An acidic protein surface is an awkward thing to grip. Its carboxylates are comfortable in water, and a binder that covers them must offer polar partners in return while also fitting any nonpolar groups in between. The target here, a lasso peptide biosynthesis PqqD family chaperone from Desulfobacteraceae, poses this problem. Its site combines a strand running from G30 to L35 with a helical face that carries F77 alongside D73, D80 and D84. All structures and outcomes below are predictions from a structural model, plausible but untested by experiment.

Target sequence: MILDTKVTRSDEVLTSEVDGEVVMMSIDAGTYSGLDAIGSKIWELLEKPITVSEICDIMMSRYDVERDVCEKDVLSFLEDLASDNTIRIVDADR

The starting binder is an antibody Fv: VH: QVQLQHSGGGLEQPGGSLRISCAASGFTHTNLESSWVRQAPGKGLQWVSTISASSRVFHYADSVRGRFTVSRDTSKNMVYLQMNSLRVEDTALYYCVKRDGVKQFWGQGTLVTVSS VL: DIQMTQSPATLSVSPGETVTLSCRASQSISNKLAWYRHKAGQAPMILVSGASTLQSGAPARFSGSGYGTEFTLTITSLQSEDFAVYYCLQWYRQEWTFGQGTKVEVK

Structure prediction before any mutation:
């Protein structure tokens, strides 16, 4: 996954929110996940397809963080979600 | 030298709470996927919980969901397991495990005993 | 979740023998499988990860193979310390699953 990668939520995820934090169940994997506050804010951005770079632009506008730290943190989080099948990569071909 | 040092185990009563800790030293990366694994007397290994490398995704076994909370303090290289509403069935040797690609590193374990 | 089934449940063998242990996953886990030796009173010792990669500190008599759903661990020339319980672990997903274990005991 790189900065130009476009991602969005998987259609197979049920979610709820507890005190501003997302709780997820993947129907396909039959698994349960919780997200922290920052992860939940990033999750809000994934409702529509968005690039990693665009997520970082938004997060830096909200938080005092260096660009390279933000990019590493966002990529690491998105890789975690991809491994749980809760997001998918949007590309032009199959 | 990579080391995982446990602390916080001990004896508690049913319904009580306990926090166990895992201190990491000698690792190249401070934020690795970290898991708690337990073994009850006479039983096999049972996965309990995982905190992701990003520290933003959490997973729990059904038997502990809603009672246990995994967390990390990156500044101290610590991973914690907060255990609430303890049951006799939670009695076990608890291991902290970190994964770095194909490599997995285990601590020596800390004993948690829950009995009246 | 991903079920891991080990066979046999118990294996009675003599020192110096060569044995093969099996682990089956309920769905493909690629090569994301590890083998552990667990002796009473000690932390589990990782032997093989990534299905076939011998881990640092693991004796050369251990070798692993497999991909997808079928995996094996081979121990050549069993030593006294090899009489223990062996677990397979899938780490394909962050919700880990251990097999139920194979006990290797002296005949």
């Amino acid at each position: 996954m790189i900065l130009d990668t476009k991602v969005t939520r998987s259609d197979e995820v049920l979610t709820s929110e507890v005190d501003g934090e997302v709780v997820m169940m993947s129907i396909d994997a039959g698994t349960y996940s919780g997200l922290d506050a920052i992860g939940s804010k990033i999750w809000e951005l994934l409702e529509k397809p968005i690039t990693v770079s665009e997520i970082c632009d938004i997060m830096m506008s909200r938080y005092d963080v260096e660009r390279d730290v933000c990019e590493k943190d966002v990529l690491s989080f998105l890789e975690d979600l991809a491994s749980d099948n809760t997001i998918r990569i949007v590309d032009a071909d199959r | 030298q990579v080391q995982l040092q446990h602390s916080g185990g001990g004896l508690e009563q049913p319904g009580g709470s306990l926090r166990i800790s895992c201190a990491a030293s000698g690792f190249t990366h401070t934020n690795l996927e970290s898991s708690w694994v337990r073994q009850a007397p006479g039983k096999g290994l049972q996965w309990v919980s995982t905190i992701s490398a990003s520290s933003r995704v959490f997973h729990y076994a059904d038997s502990v969901r809603g009672r246990f909370t995994v967390s990390r303090d990156t500044s101290k290289n610590m991973v914690y397991l907060q255990m609430n509403s303890l049951r006799v069935e939670d009695t076990a040797l608890y291991y902290c495990v970190k994964r770095d690609g194909v490599k997995q590193f285990w601590g020596q374990g800390t004993l948690v005993t829950v009995s009246s | 979740d991903i079920q891991m089934t080990q066979s046999p449940a118990t294996l009675s063998v003599s020192p110096g023998e060569t044995v093969t242990l099996s682990c089956r996953a309920s769905q493909s886990i690629s090569n994301k499988l590890a083998w552990y030796r667990h002796k009473a009173g000690q932390a589990p010792m990782i032997l093989v990860s990534g299905a076939s990669t011998l881990q640092s500190g693991a004796p050369a008599r251990f070798s692993g193979s497999g991909y997808g759903t079928e995996f094996t661990l081979t121990i050549t020339s069993l030593q006294s310390e090899d009489f223990a319980v062996y677990y397979c672990l899938q780490w394909y997903r962050q919700e880990w699953t251990f097999g139920q274990g194979t006990k290797v005991e002296v005949k």

Numbering is sequential along each chain, and binder residues are labelled heavy or light. At the start, heavy CDR-H2 lies against both the strand and the helix, while light CDR-L3 reaches target T31 and S83. Each round edits the incumbent, the best design so far, and is judged against it.

The first round is heavy F58Q. The phenylalanine rests against target G34, L35 and D36, and its backbone hydrogen-bonds to that of G34. If this edit is applied, binding is predicted to go down. Glutamine keeps the backbone bond but loses the side-chain packing. A flexible, polar amide is probably a poor substitute for a flat ring lying along the strand.

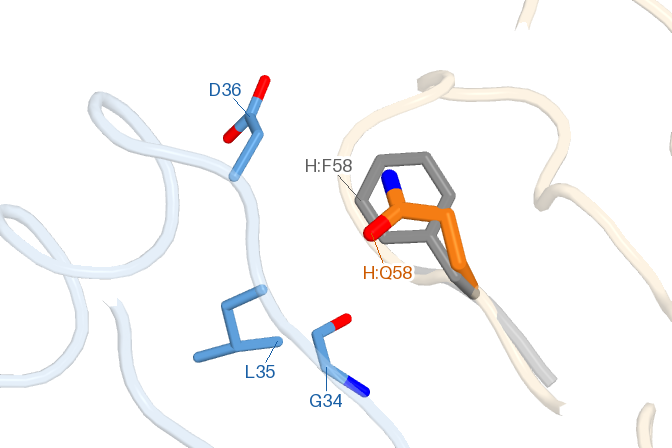
Heavy F58Q beside target G34, L35 and D36, with the old side chain in gray, the new one in orange and target residues in blue. Only one of the repeated predictions is pictured each time, with dashes for its possible hydrogen bonds; the text follows the consensus of the predictions, so the two can differ.

Round two combines heavy A53V and heavy S54F. Heavy A53 only grazes target S76 and D80, whereas heavy S54 sits against target S76 and F77 and hydrogen-bonds to D80 through both backbone and side chain. The variant is predicted to bind far worse. It cannot be placed reliably on the target, so there are no new contacts to read. Crowding and the lost hydroxyl are both plausible causes, and the two edits cannot be separated.

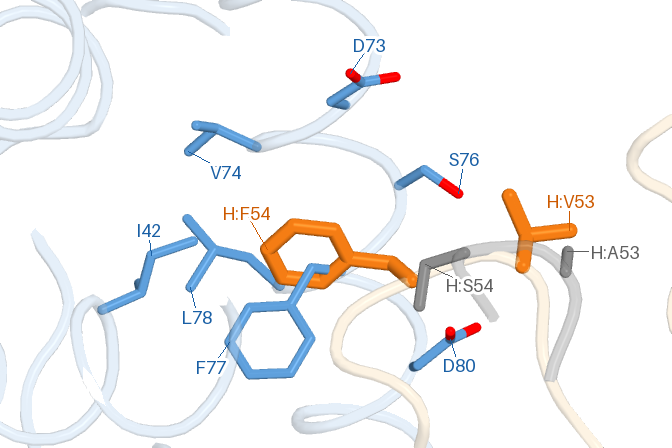
Heavy A53V and S54F, laid onto the incumbent's pose near target S76, F77 and D80.

Round three tries light E95L. The glutamate touches and hydrogen-bonds to target T31, with its negative charge close to target D84. Basically, the edit leaves predicted binding about where it was, and the incumbent stays. Leucine keeps touching T31 without the hydrogen bond, while heavy H59 gains a bond to target S33 and heavy Y60 gains packing and a backbone bond with target Y32. These gains and the relief of repulsion may be offset by the lost bond or by leucine's bulk.

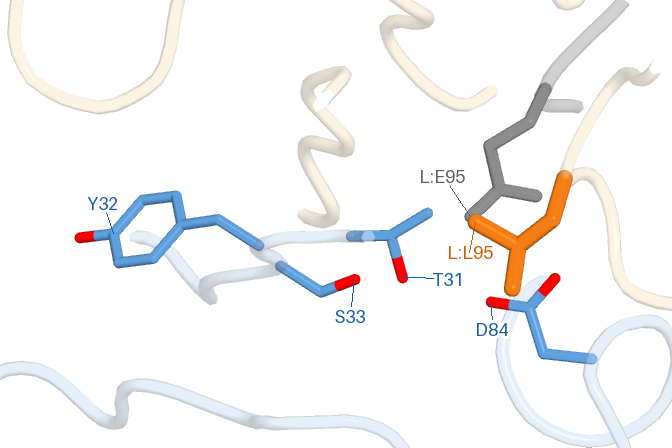
Light E95L with target T31, Y32, S33 and D84.

Round four makes heavy S54A alone, removing the hydroxyl that bonds to target D80, next to S76 and F77. Following this edit, the modelled complex shows severely impaired binding. No dependable docking arrangement emerges. Alanine is smaller than serine, so crowding is an unlikely explanation, and the hydroxyl itself appears to matter.

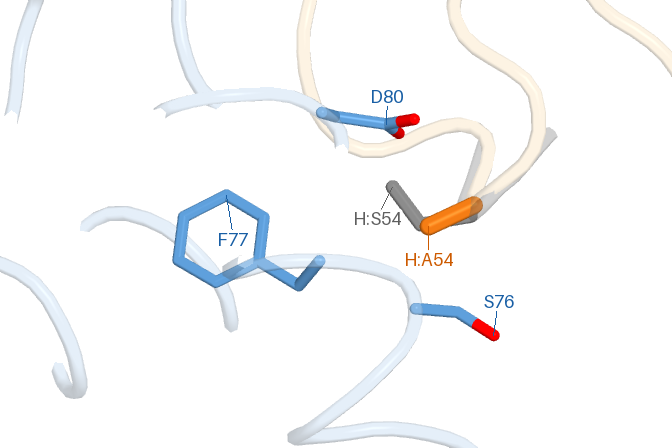
Heavy S54A with target S76, F77 and D80.

Round five replaces the same serine, partner to target D80, with glutamate: heavy S54E. The predicted annotation is strongly affinity-reducing. The binder's position is again uncertain. Like alanine, glutamate cannot donate a side-chain hydrogen bond to D80, and it would also bring negative charge to an acidic helix.

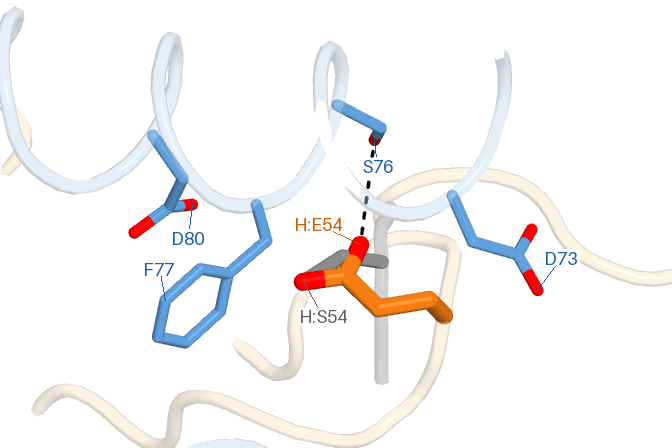
Heavy S54E with target D73, S76, F77 and D80.

Round six is light E95A, changing the glutamate that bonds to target T31 and lies near target D84. The result is likely a better binder than the incumbent, and it takes over. Alanine still touches T31, heavy H59 gains a hydrogen bond to target S33, and heavy Y60 gains a backbone bond to target Y32. Removing repulsion probably helps, but leucine also removes it and brings the same bonds without a net benefit. The difference may lie in alanine's small size, though the contacts do not settle this.

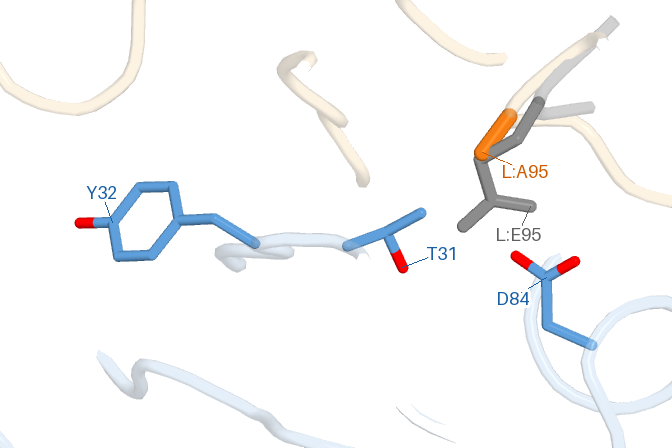
Light E95A with target T31, Y32 and D84.

Round seven, now on the light E95A background, tests light Q94L. The glutamine hydrogen-bonds to target S83 and, through the backbone, to target D84. With this edit applied, binding is expected to go down. Leucine merely leans on D84. The new bonds from heavy H59 and Y60 also disappear, as does the contact between light A95 and target T31. A hydrocarbon probably suits this polar helix end poorly, and the disturbance seems to spread to the strand.

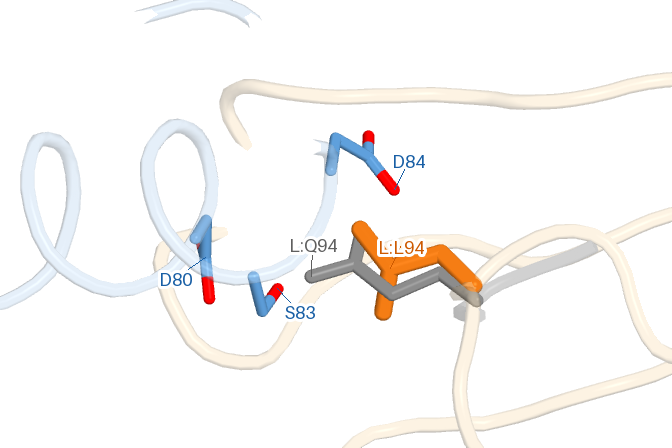
Light Q94L with target D80, S83 and D84.

Round eight pairs heavy S54N with light R93L. The serine bonds to target D80, and the arginine skims target S83, D84 and N85. This variant is predicted to bind worse. Heavy N54 bonds to target D73 instead of D80, and light L93 only brushes target S83. Heavy V57 reaches target L81, but the acidic heavy E33 comes close to D80, and heavy S52, light Q94 and light A95 each lose contact with a partner. Giving up the D80 bond fits the earlier losses at heavy 54, although the light edit may contribute too.

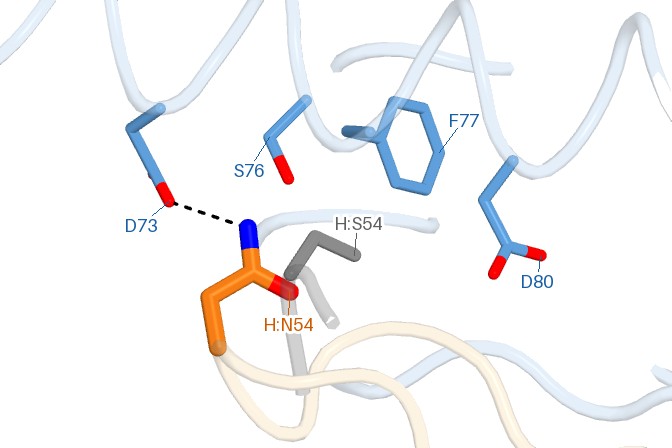
Heavy S54N with target D73, S76, F77 and D80.

Round nine brings heavy A53P together with heavy H59N. The alanine lies at the margin of target S76 and D80, and the histidine hydrogen-bonds to target S33 and D84. In short, the pair pushes predicted binding upward, and both edits join the incumbent. Proline remains as peripheral as alanine. Asparagine touches and bonds to target S33 and also bonds to the backbone of target Y32. Light I2 meets target A29, while the bonds from heavy Y60 to Y32 and from light Q94 to target S83 are lost. Proline may stiffen the loop and the amide may fit the strand better, but neither edit can be credited alone.

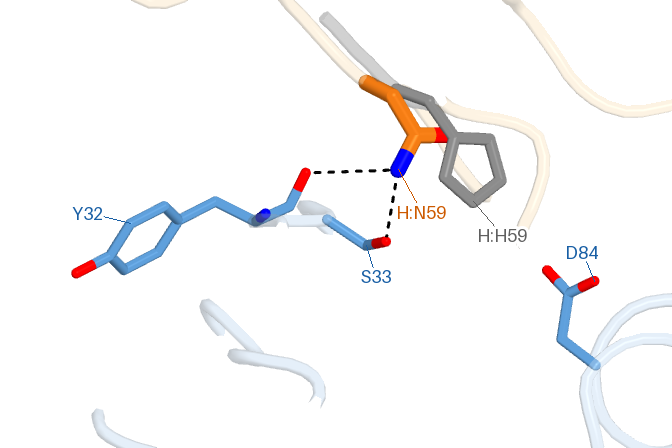
Heavy H59N with target Y32, S33 and D84.

Round ten combines heavy S54A and heavy R56F. The serine still bonds to target D80. The arginine forms a salt bridge and a backbone bond with target D36 and lies against target I38 and F77. Following these edits, the complex is predicted to show greatly impaired binding, and its geometry is unresolved. Phenylalanine cannot make the salt bridge, but heavy S54A was already very damaging alone, so this says little about heavy 56 itself.

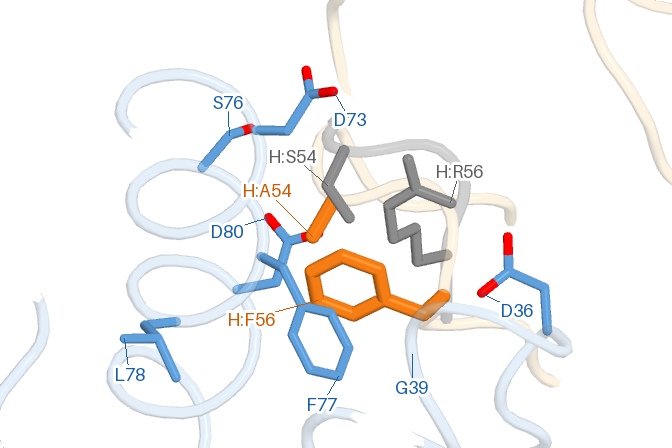
Heavy S54A and R56F, laid onto the incumbent's pose near target D36, F77 and D80.

Round eleven applies heavy F58Q to the present incumbent, where the ring still covers target G34, L35 and D36. The annotation is, by prediction, strongly affinity-reducing. This time no trustworthy placement is found. The direction matches round one and again suggests that the ring's packing matters, though the contacts do not explain why the penalty is larger here.

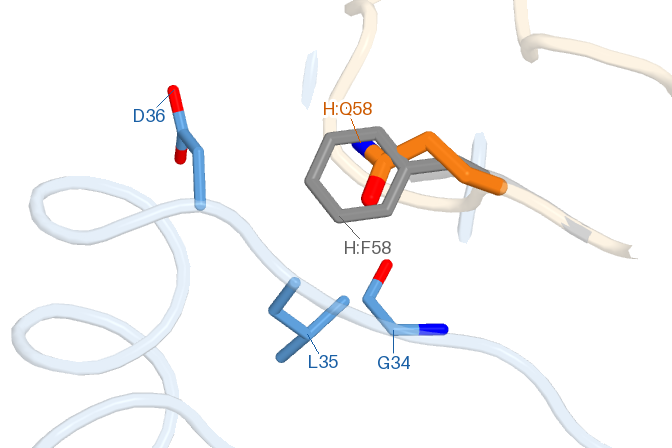
Heavy F58Q, laid onto the incumbent's pose at target G34, L35 and D36.

Round twelve is light R93S. In this incumbent, the arginine forms salt bridges with target E12 and D28, touches target D84 and bonds to its backbone. The variant is likely on par with the incumbent as a binder, and is not adopted. Serine makes only glancing contact with target T31 and D84, while light D1 gains a backbone bond to target G30 and light Y92 bonds to target N85. These may compensate, and salt bridges near solvent are often worth less than they look.

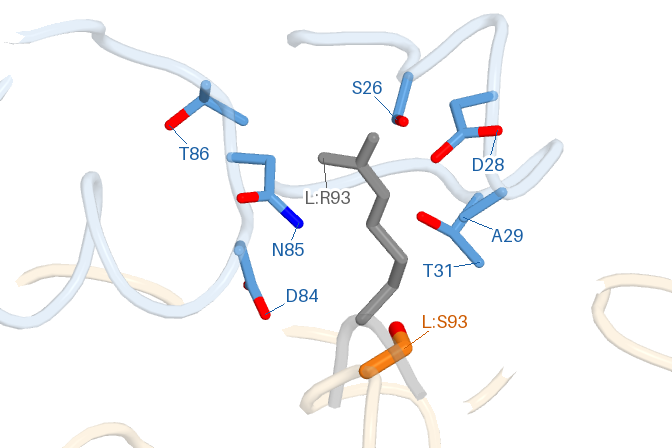
Light R93S among target residues including D28, T31, D84 and N85.

Round thirteen makes heavy S52N. This serine also touches and hydrogen-bonds to target D80. If the edit is applied, binding is predicted to drop sharply. Asparagine stays against D80 without bonding to it, and light I2 loses target A29. An amide can donate hydrogen bonds in principle, but here it apparently cannot match the hydroxyl's geometry.

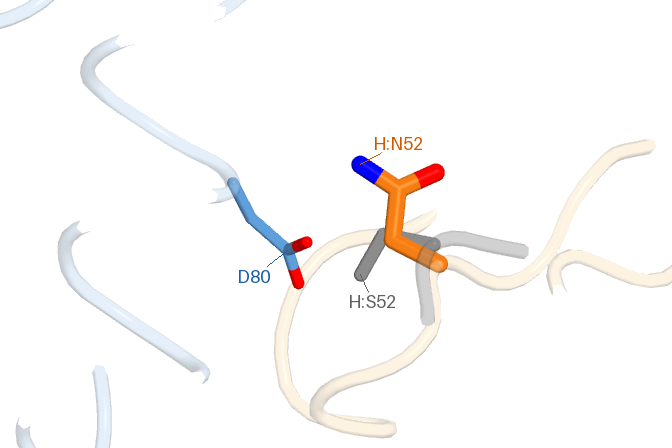
Heavy S52N beside target D80.

Round fourteen tries heavy V57I, at a valine nestled against target L35 and F77. The variant is expected to bind about as well, so valine stays. Isoleucine keeps those contacts and extends to target D80 and L81, and light R93 gains a bond to target S26. The patch seems to have room for an extra methylene, but more contact need not mean a better fit.

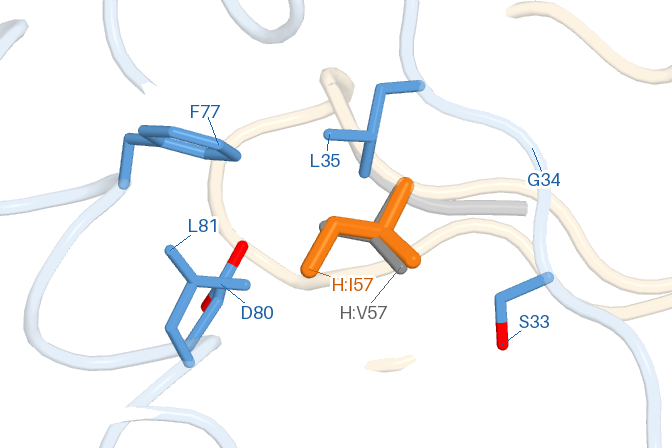
Heavy V57I with target residues including L35, F77, D80 and L81.

Round fifteen puts tyrosine in place of the heavy-chain serine 52 that bonds to target D80: heavy S52Y. Basically, this pushes predicted binding downward. Tyrosine touches D80 without bonding to it. Heavy V57 also comes against D80, and heavy N59 loses its bond to target S33. Both replacements at heavy 52 forfeit the D80 bond, the likely common cause. Why the bulkier one costs less is unclear from the contacts.

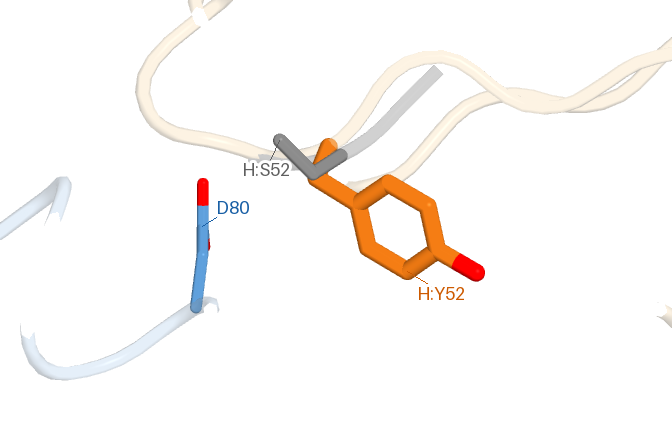
Heavy S52Y beside target D80.

Round sixteen combines heavy P53A with light A95P. The heavy proline grazes target S76 and D80, and the light alanine rests on target T31. Following these edits, the modelled complex shows much weaker binding. Heavy A53 remains marginal, and light P95 only brushes target A29 and T31. Light D1 and I2 lose their hold on A29, and light R93 loses its salt bridge to target E12. Because the lost contacts are on the light chain, proline may be distorting CDR-L3, but undoing heavy P53 could also contribute.

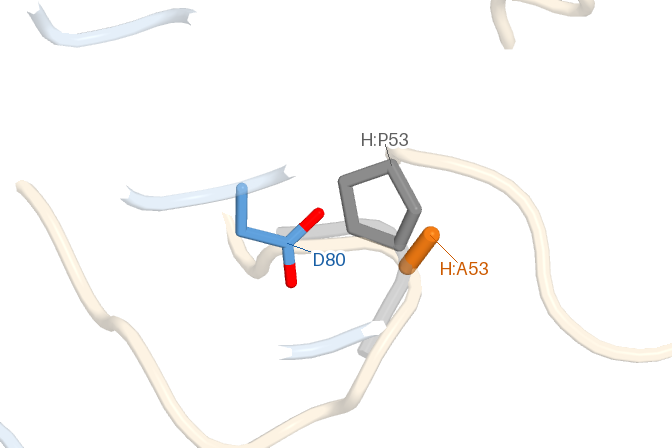
Heavy P53A near target D80.

The best design overall is the round nine incumbent, carrying heavy A53P, heavy H59N and light E95A. It is predicted to bind far better than the start, with a confidently modelled interface.

Final sequence: VH: QVQLQHSGGGLEQPGGSLRISCAASGFTHTNLESSWVRQAPGKGLQWVSTISPSSRVFNYADSVRGRFTVSRDTSKNMVYLQMNSLRVEDTALYYCVKRDGVKQFWGQGTLVTVSS VL: DIQMTQSPATLSVSPGETVTLSCRASQSISNKLAWYRHKAGQAPMILVSGASTLQSGAPARFSGSGYGTEFTLTITSLQSEDFAVYYCLQWYRQAWTFGQGTKVEVK

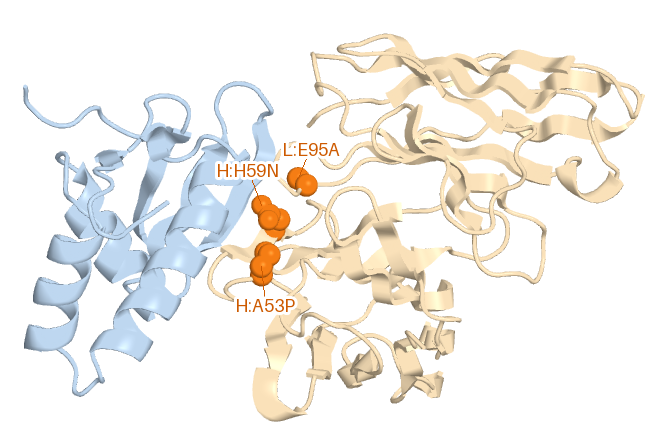
The final complex, with the target in pale blue, the binder in pale orange and side chains that differ from the start as orange spheres.

The predictions favor a binder that serves target D80 with small hydroxyl donors at heavy 52 and 54, since every variant replacing either serine fares worse. They also favor an aromatic ring at heavy 58, along target G34 to D36, and a branched hydrophobic residue, valine or isoleucine, at heavy 57 against target L35 and F77. Heavy R56 supplies a positive charge for target D36, though it is never tested alone. Asparagine at heavy 59, facing target Y32 and S33, is favored in company with proline at heavy 53.

On the light chain, the predictions prefer a small, neutral alanine at 95 beside target T31 and polar glutamine over leucine at 94, while 93 tolerates serine in place of arginine. They argue against placing acidic side chains near target D80 or D84, giving up the hydroxyls that bond to D80, or trading the heavy 58 ring for a polar chain. Proline at light 95 is also suspect.